# Reading side-chain replacements in a minibinder

The target is a DUF3060 domain-containing protein from Roseateles.

Target sequence: MICTIAIAALPLSVHAQPKGVGAIEVNDKVISISGNGHQRTFPCNGRKLEVMGSDHVVTTTGECSHVDVSGANNTVNTAIQAKGVLEVAGANQKVNWKAAGEIRQEISGSDHRIVRVP

Starting binder sequence: DEDDDDLVDRVIKKIEEEVEEEMAEVRKERGGKFSPRVLEEFREFAEQQMKDDSFRRVIRKQIKKNPGSEEEVIREFAGFFIKAFRRFLDRDD

This is the structural model for those sequences.
């Protein structure tokens, strides 16, 4: 009997993910989040992560080849492949990133908090 | 406070004007190939961003923190919207 797992597969404390507005596109090449206020977790699996807009909270598992965070007041927790790319533009972006090797950073704008984590 | 809102509105209007000009150039680069749906989706995205309180507070903070920096703020955020526009066009491809 396996029907019980379908009832509450979501994490206990989050009740339900708050709904953002705007498009989310996920395919073989890219995880693209646009609009406002999405709160999501994705396995990156070597893809490109694009976060565009405002007030997003995005967490990835695995490693991304490229992370692009553009807009305002977004929070991203991610891991980037060695020789990958982190782009951050706009204002007040919070990016916690980790990588096993060196990456290229392209940062513009102001009031960001971009921190490499263990 | 009311004067700050007027300044933010003027900066946002200039951002919008710059974006429209640059969108025309991007559309020329693409040979005029575009979907009306993609244009509508991008304009809705841009309107949502420009009305967003969090987004507007960020702009206000930037221009107050660096008086006389409005041109740089306009250029930076116009750049953001154009980058987004290019991605919207790429998705429809």
């Amino acid at each position: 009997m396996i029907c019980t797992i379908a009832i509450a597969a979501l994490p206990l404390s989050v009740h339900a993910q708050p709904k953002g507005v705007g498009a989310i596109e996920v395919n073989d090449k890219v995880i693209s989040i646009s609009g406002n206020g999405h709160q999501r977790t994705f396995p990156c699996n070597g893809r490109k992560l694009e976060v565009m807009g405002s007030d997003h909270v995005v967490t990835t598992t695995g490693e991304c080849s490229h992370v692009d965070v553009s807009g305002a007041n977004n929070t991203v927790n991610t891991a980037i492949q060695a020789k990958g790319v982190l782009e951050v533009a706009g204002a007040n972006q919070k990016v916690n990133w980790k990588a096993a090797g060196e990456i290229r950073q392209e940062i513009s704008g102001s009031d960001h908090r971009i921190v490499r984590v263990p | 406070d009311e004067d700050d809102d007027d300044l933010v509105d003027r900066v946002i209007k200039k951002i919008e004007e710059e974006v429209e000009e640059e969108m025309a150039e991007v559309r020329k680069e693409r040979g005029g190939k575009f979907s009306p749906r993609v244009l509508e989706e991008f304009r809705e995205f841009a309107e949502q961003q420009m009305k967003d309180d969090s987004f507007r507070r960020v702009i206000r903070k930037q221009i107050k923190k660096n008086p006389g920096s409005e041109e740089e703020v306009i250029r930076e955020f116009a750049g953001f919207f154009i980058k987004a526009f290019r991605r919207f066009l790429d998705r429809d491809d």

All structures and effects described here come from computational prediction rather than measurement, and real binding may differ.

## Variant 1

The binder's R91, in helix 4, hydrogen-bonds to the target's S32. Does R to L at position 91 raise, lower or preserve predicted binding?

It lowers it sharply, so the starting sequence remains the working design. The variant cannot be placed reliably on the target. Leucine lacks arginine's reach, charge and hydrogen-bonding groups, any of which may matter.

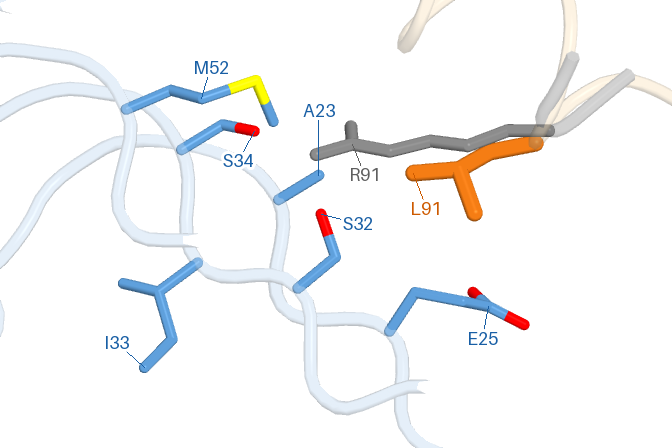
R to L at position 91 near target S32, S34 and M52, with the old side chain gray, the new one orange and target residues blue. Each close-up shows one of several predicted models, with close polar atoms joined by dashes; only those that persist from model to model count as bonds in the text.

## Variant 2

The binder's A84, in helix 4, just grazes target M52. Would you expect A to M at position 84 to improve or spoil binding?

It is predicted to spoil it. No dependable binding arrangement emerges, though one possibility is that a long side chain finds too little room beside target M52.

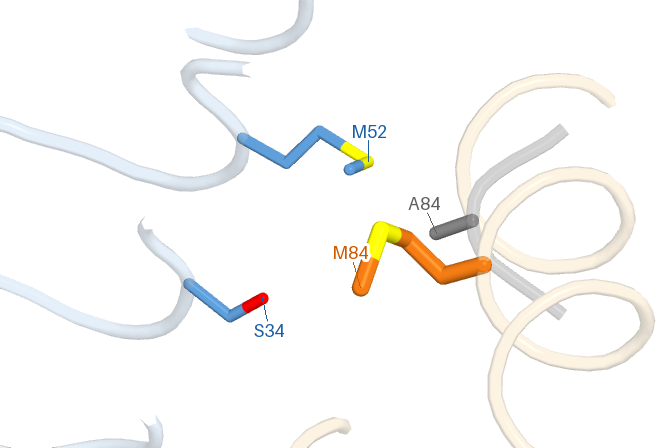
A to M at position 84, with target S34 and M52.

## Variant 3

In helix 3, the binder's Q62 hydrogen-bonds to target S110 and D111. In which direction does Q to M at position 62 shift predicted affinity?

Steeply downward. The variant's placement is uncertain. Methionine is similar in size but has no amide, which suggests that these hydrogen bonds help anchor the helix.

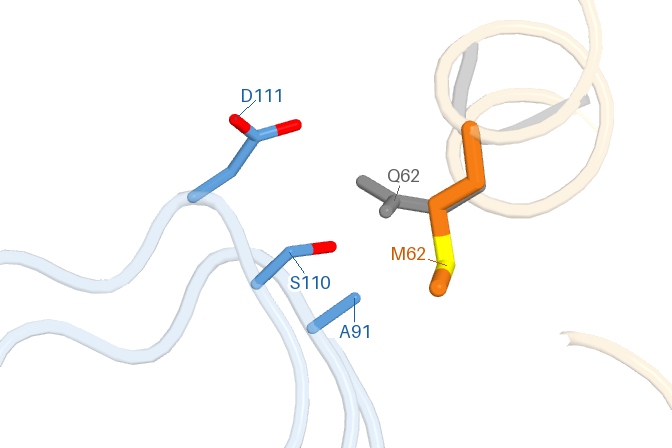
Q to M at position 62, overlaid on the earlier pose, with target A91, S110 and D111.

## Variant 4

The binder's R91 still donates its hydrogen bond to target S32. Is the binder improved by R to D at position 91?

It appears not; predicted binding is far worse, with no trustworthy pose. Both a hydrophobic and an acidic replacement fare badly, so the position probably needs length or positive charge rather than mere polarity.

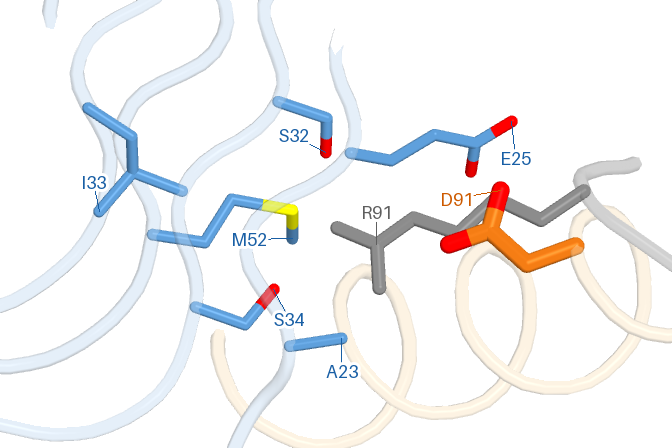
R to D at position 91, with target E25, S32 and S34.

## Variant 5

The binder's V58, in helix 3, rests against target A72 and A91. Relative to the working design, does V to N at position 58 give a tighter or a looser binder?

A looser one, by prediction, and its contacts cannot be assigned with confidence. Valine's compact, branched shape may suit the two alanines better than asparagine's polar amide does.

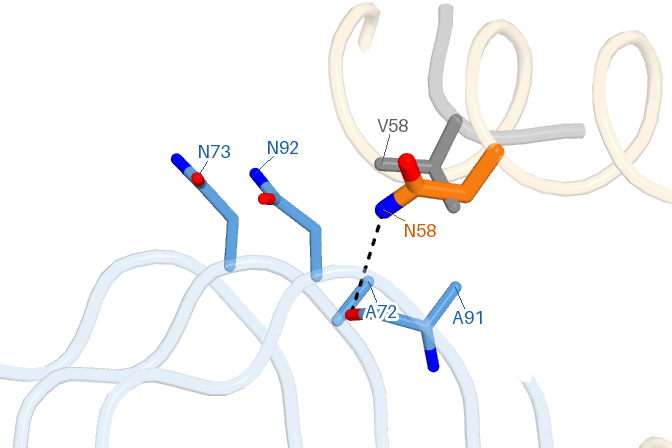
V to N at position 58, with target A72, N73, A91 and N92.

## Variant 6

The binder's D6, in helix 1, makes no lasting contact with the target. Could you tell whether D to A at position 6 improves affinity?

Yes, predicted affinity improves greatly, and this becomes the working design. A6 also stays off the target, while binder E76 gains contact with target G90. Local contacts do not explain the gain; alanine may steady the helix or ease repulsion in the binder's acidic opening stretch.

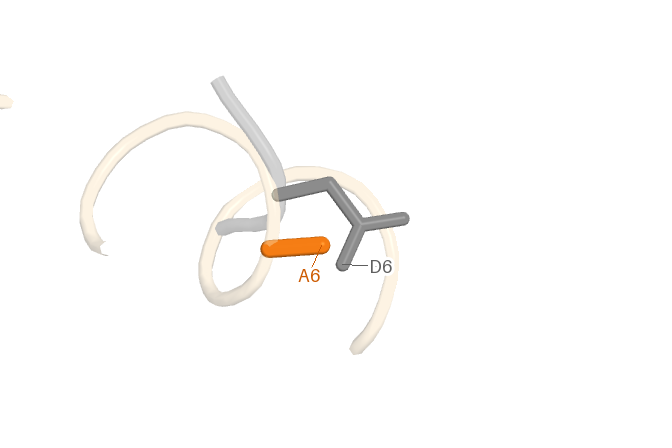
D to A at position 6, with no target residue near enough to draw.

## Variant 7

In helix 4, the binder's E76 lies against target G90, S108 and G109, hydrogen-bonding to the serine and both glycine backbones. Does E to I at position 76 raise, lower or preserve predicted binding?

It raises it, and the replacement is kept. I76 gives up the hydrogen bonds but still covers target G90 and G109. Glycines leave their backbone exposed, and a nonpolar side chain can probably settle there without the cost of stripping water from a charge.

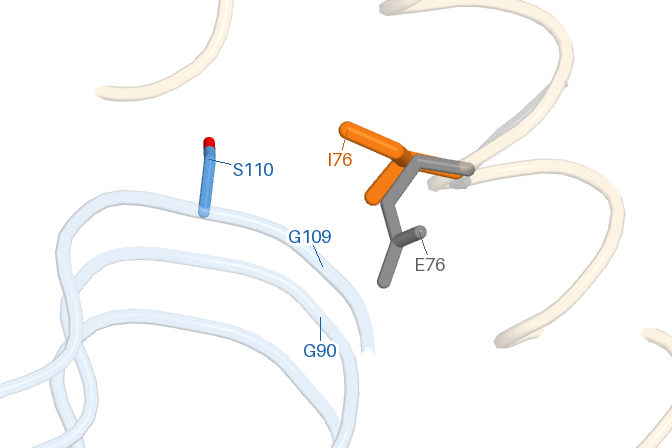
E to I at position 76, with the old binder overlaid on the new pose beside target G90, G109 and S110.

## Variant 8

The binder's A46, in helix 2, has no regular partner on the target. Would you say that A to V at position 46 tends to improve or spoil binding?

In the prediction it seems to do neither, so A46 stays. V46 finds no regular partner either, which probably explains the indifference. Binder V58 picks up a contact with target N92, to no evident benefit.

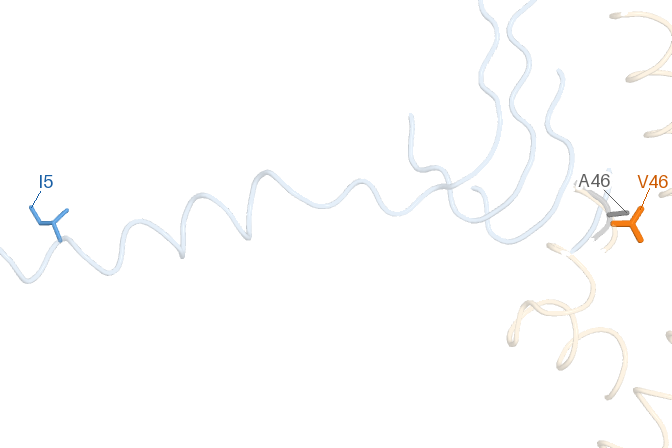
A to V at position 46, with target I5.

## Variant 9

The binder's V58 now touches target A72, and its F80, in helix 4, lies over target S70 and G71. Which way does affinity move with V to T at position 58 together with F to A at position 80?

Upward; affinity is predicted to rise, and both replacements carry forward. T58 hydrogen-bonds to target N73, and A80 meets target A89. Binder K83 trades its hydrogen bond with target S70 for contact with A89, while binder A84 settles against target M52.

Threonine keeps the branched shape that asparagine lacks, and the small alanine may let helix 4 sit closer. Neither replacement can be credited alone.

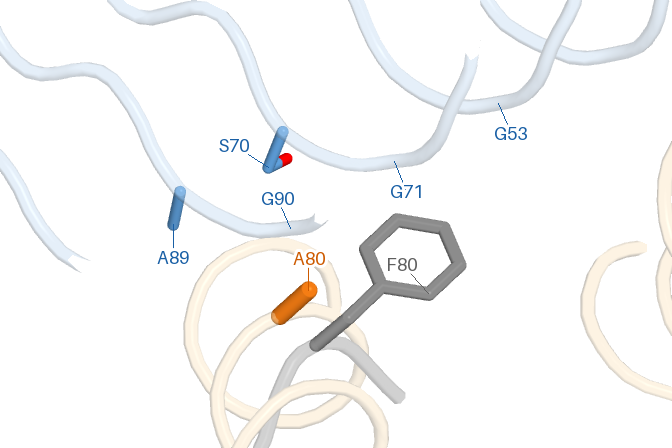
F to A at position 80, with target S70, G71 and A89.

## Variant 10

In helix 4, the binder's R87 forms a salt bridge with target D68, leans on E50 and M52, and sits near the similarly charged K48. Is the binder improved by R to Y at position 87?

It appears not; modelled binding worsens. Y87 contacts target K48, E50 and D68 and hydrogen-bonds to target D68 and E87. On this mostly acidic patch, neutral hydrogen bonds seem a poor exchange for a salt bridge.

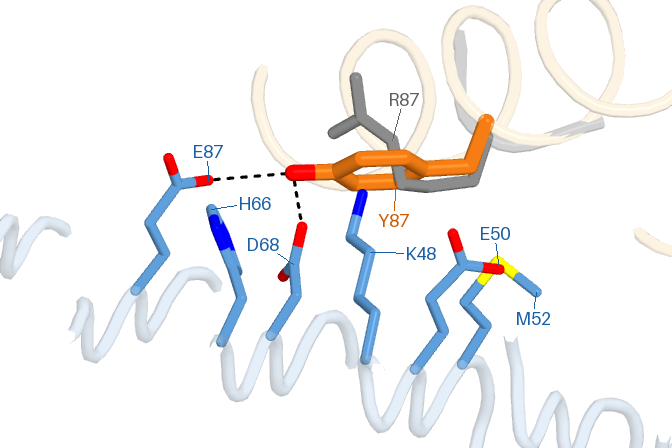
R to Y at position 87, with target K48, E50, D68 and E87.

## Variant 11

The binder's K65, in helix 3, makes a salt bridge with target D111. Does K to E at position 65 give tighter or looser binding than the working design?

Looser, as computed. E65 puts a negative charge beside target D111, probably turning attraction into repulsion.

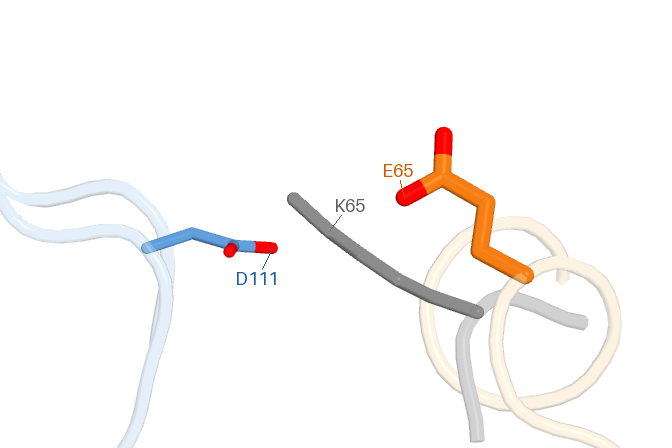
K to E at position 65, with target D111.

## Variant 12

In helix 2, the binder's F45 covers target S34, G35, M52 and G53. Can you say whether F to Q at position 45 improves affinity?

No, predicted affinity drops a long way. Q45 only brushes target A23, and the binder shifts position. Its Q49 leaves target G35, N36 and G53 for V21 and G22, and its D52 also meets target V21. The flat ring appears to hold the helix in place over this glycine-rich surface.

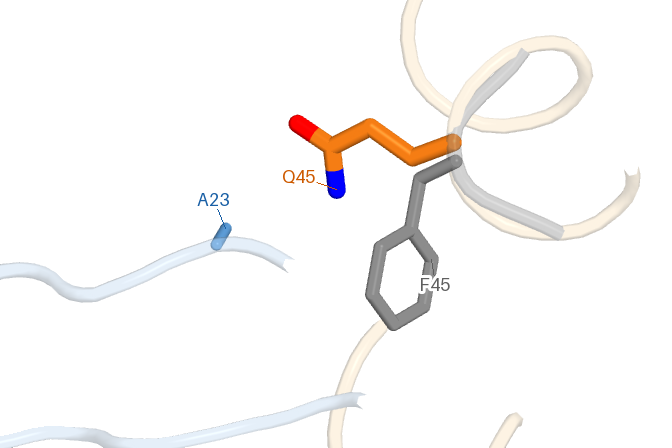
F to Q at position 45, with the old binder overlaid on the new pose beside target A23.

## Variant 13

The binder's K83, in helix 4, forms a salt bridge with target E87 and touches A89. Is K to F at position 83 expected to raise, lower or preserve binding?

It is expected to lower it. F83 spreads over target D68, S70, E87 and A89, while binder D52 and T58 gain packing against target N36 and N73, respectively. The added contact apparently cannot repay the loss of a positive charge between two acidic residues.

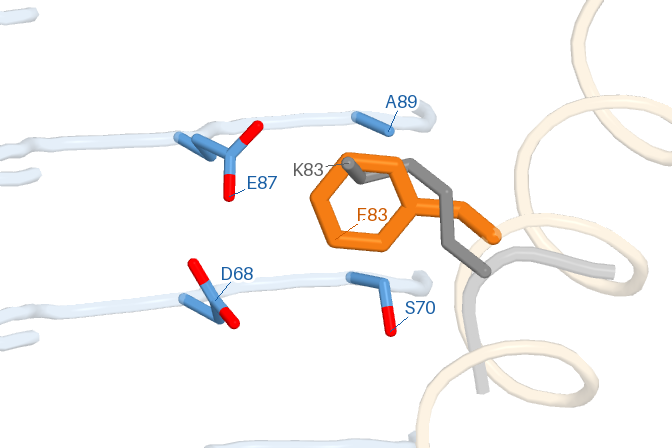
K to F at position 83, with target D68, S70, E87 and A89.

## Variant 14

The ring of binder F45 still spans target S34, G35, M52 and G53. Would F to V at position 45 tend to improve or spoil binding?

It spoils predicted binding severely. V45 scarcely reaches target M52, and binder Q49 loses its hydrogen bonds to target G35, N36 and S54. New packing of binder T58 on target N73 and binder F77 on target A72 does not compensate. Hydrophobicity alone seems insufficient without the ring's breadth.

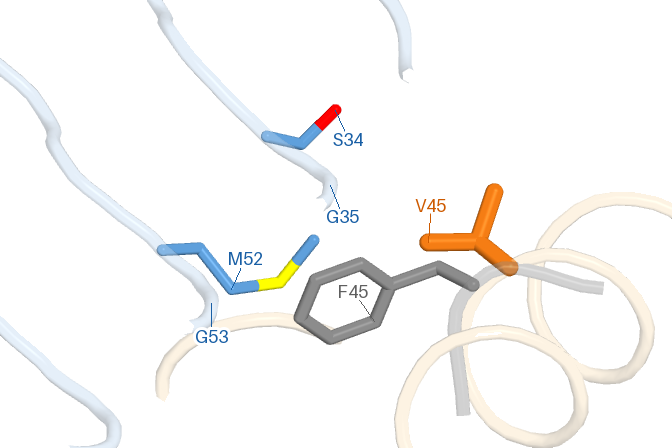
F to V at position 45, with target S34, G35, M52 and G53.

## Variant 15

The binder's F88, in helix 4, presses against target M52. In which direction does F to G at position 88 shift affinity?

Downward; predicted affinity falls heavily. G88 keeps no consistent hold on the target. The lost contact may be only part of the cause, since glycine also tends to loosen helices and removes bulk that could support the binder's own fold.

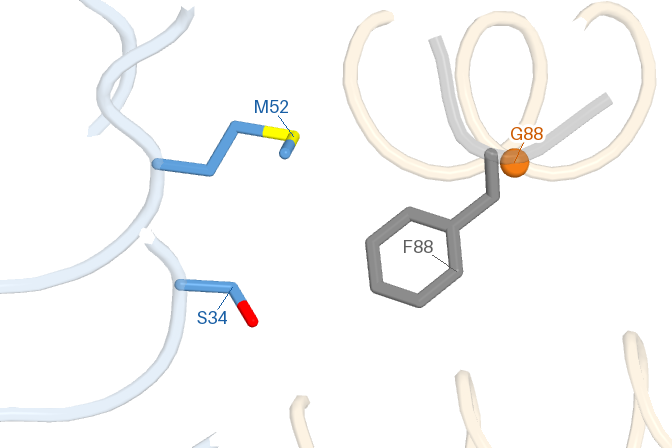
F to G at position 88, with target S34 and M52.

## Variant 16

The binder's D52, in the loop between helices 2 and 3, sits near another acidic residue, target D55. Is the binder improved by D to I at position 52?

It appears so; predicted binding strengthens, and the replacement joins the working design. I52 rests on target N36, which loses its hydrogen bond with binder Q49. Binder S54 gains a backbone hydrogen bond with target N73, and binder F55 meets target A72. Relief of repulsion and the new packing probably both help.

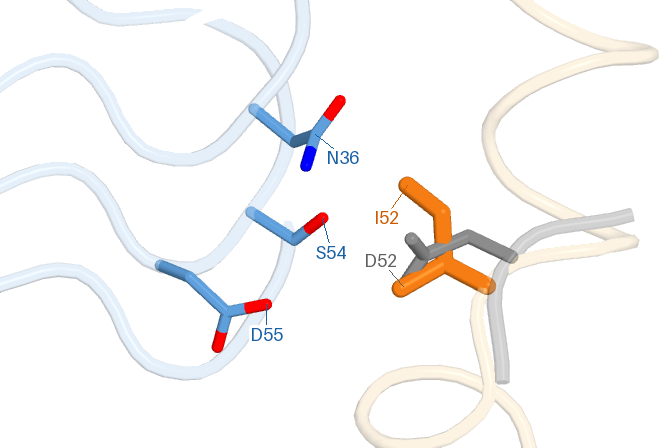
D to I at position 52, with target N36, S54 and D55.

## Variant 17

The binder's F55, in helix 3, touches target A72, and its F88 touches target S34 and M52. With F to V at position 55 and F to M at position 88, is binding tighter or looser?

Neither; predicted affinity roughly matches the working design, which stays as it is. V55 skims target S54 and N73, and M88 has no persistent target contact. Binder R87 gains a salt bridge with target E87, and binder D90 is no longer near the like charge of target E50. However, binder F45 loses target S34 and binder A80 loses target A89.

These changes may cancel out. Methionine may also preserve structural support that glycine cannot.

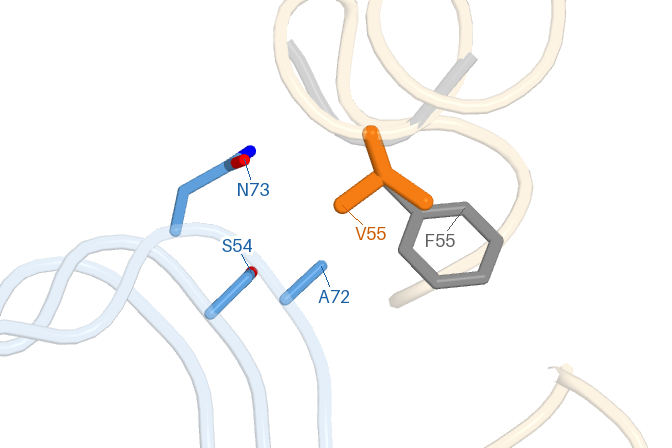
F to V at position 55, with target S54, A72 and N73.

## Variant 18

In helix 2, the binder's Q49 touches target G53 and hydrogen-bonds to the G35 backbone and to both the backbone and side chain of target S54. Binder F88 lies against target S34 and M52. Could you tell whether Q to T at position 49 with F to T at position 88 improves affinity?

No, computed affinity drops sharply. T49 hardly reaches target N36 and S54, and T88 makes no lasting target contact. Elsewhere, binder F55 meets target S54, binder R87 leans on target D68, and binder D90 parts from target E50. Threonine is probably too short for glutamine's hydrogen bonds, but either replacement could contribute to the loss.

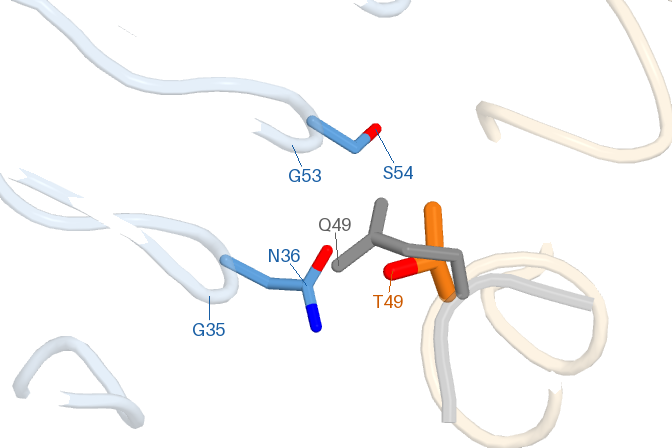
Q to T at position 49, with target G35, N36, G53 and S54.

## Variant 19

The binder's F45 lies across target S34, G35, M52 and G53, and its I76 across target G90 and G109. Does F to H at position 45 with I to T at position 76 raise, lower or preserve predicted binding?

It lowers it. H45 retains only target M52, and T76 only target G90. Target E50 loses its salt bridge with binder R91, along with its proximity to binder D90. Both new side chains are smaller and more polar and probably cover the glycines less well, though their effects cannot be separated.

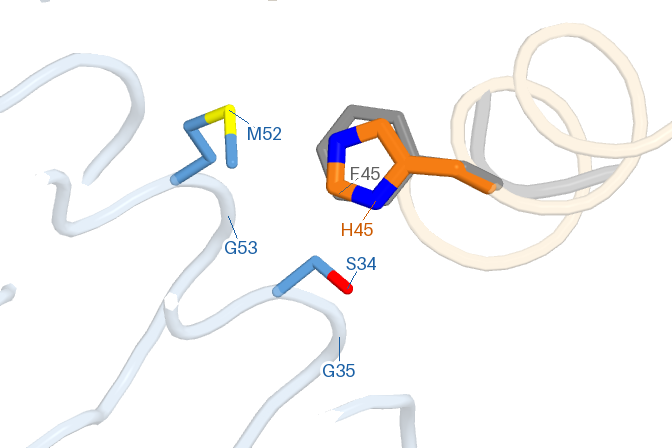
F to H at position 45, with target S34, G35, M52 and G53.

## What this target wants from a binder

The best design overall is variant 16, predicted to bind far better than the start, with a confidently modelled interface. It carries D to A at position 6, D to I at position 52, V to T at position 58, E to I at position 76 and F to A at position 80.

Final binder sequence: DEDDDALVDRVIKKIEEEVEEEMAEVRKERGGKFSPRVLEEFREFAEQQMKIDSFRRTIRKQIKKNPGSEEEVIRIFAGAFIKAFRRFLDRDD

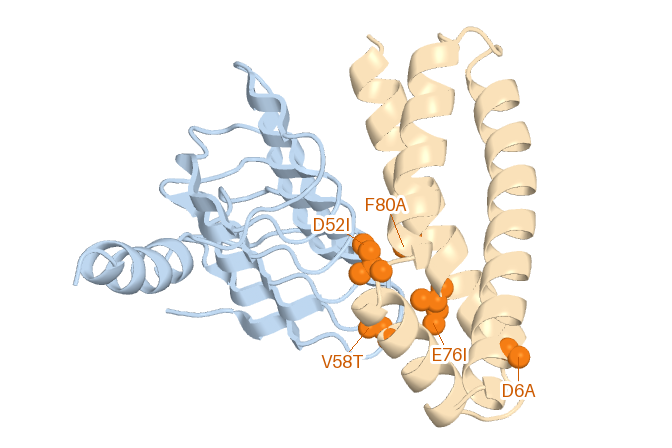
The final complex, with the target pale blue, the binder pale orange and side chains that differ from the start as orange spheres.

The predictions favor nonpolar cover for the target's exposed glycines: a broad ring at binder position 45 over target G35 and G53, and isoleucine at position 76 over target G90 and G109. Nearby, they favor a long hydrogen-bonding side chain at position 49, though it is only replaced as part of a pair, and an uncharged, hydrophobic one at position 52.

They also favor positive charge facing the target's acidic residues. Binder K65 pairs with target D111, while binder K83, R87 and R91 serve the patch formed by target E50, D68 and E87. Binder Q62 supplies an amide for target S110 and D111. Small residues suit the binder's close approaches, with T58 and A80 favored jointly and alanine preferred to methionine at position 84. Position 88 seems to need hydrophobic bulk, though not necessarily a ring.

The predictions argue against acidic side chains beside target D55 or D111, aromatic rings in place of salt bridges, smaller residues at binder position 45, and glycine at position 88. The large predicted gain at position 6 suggests that residues away from the interface deserve attention too.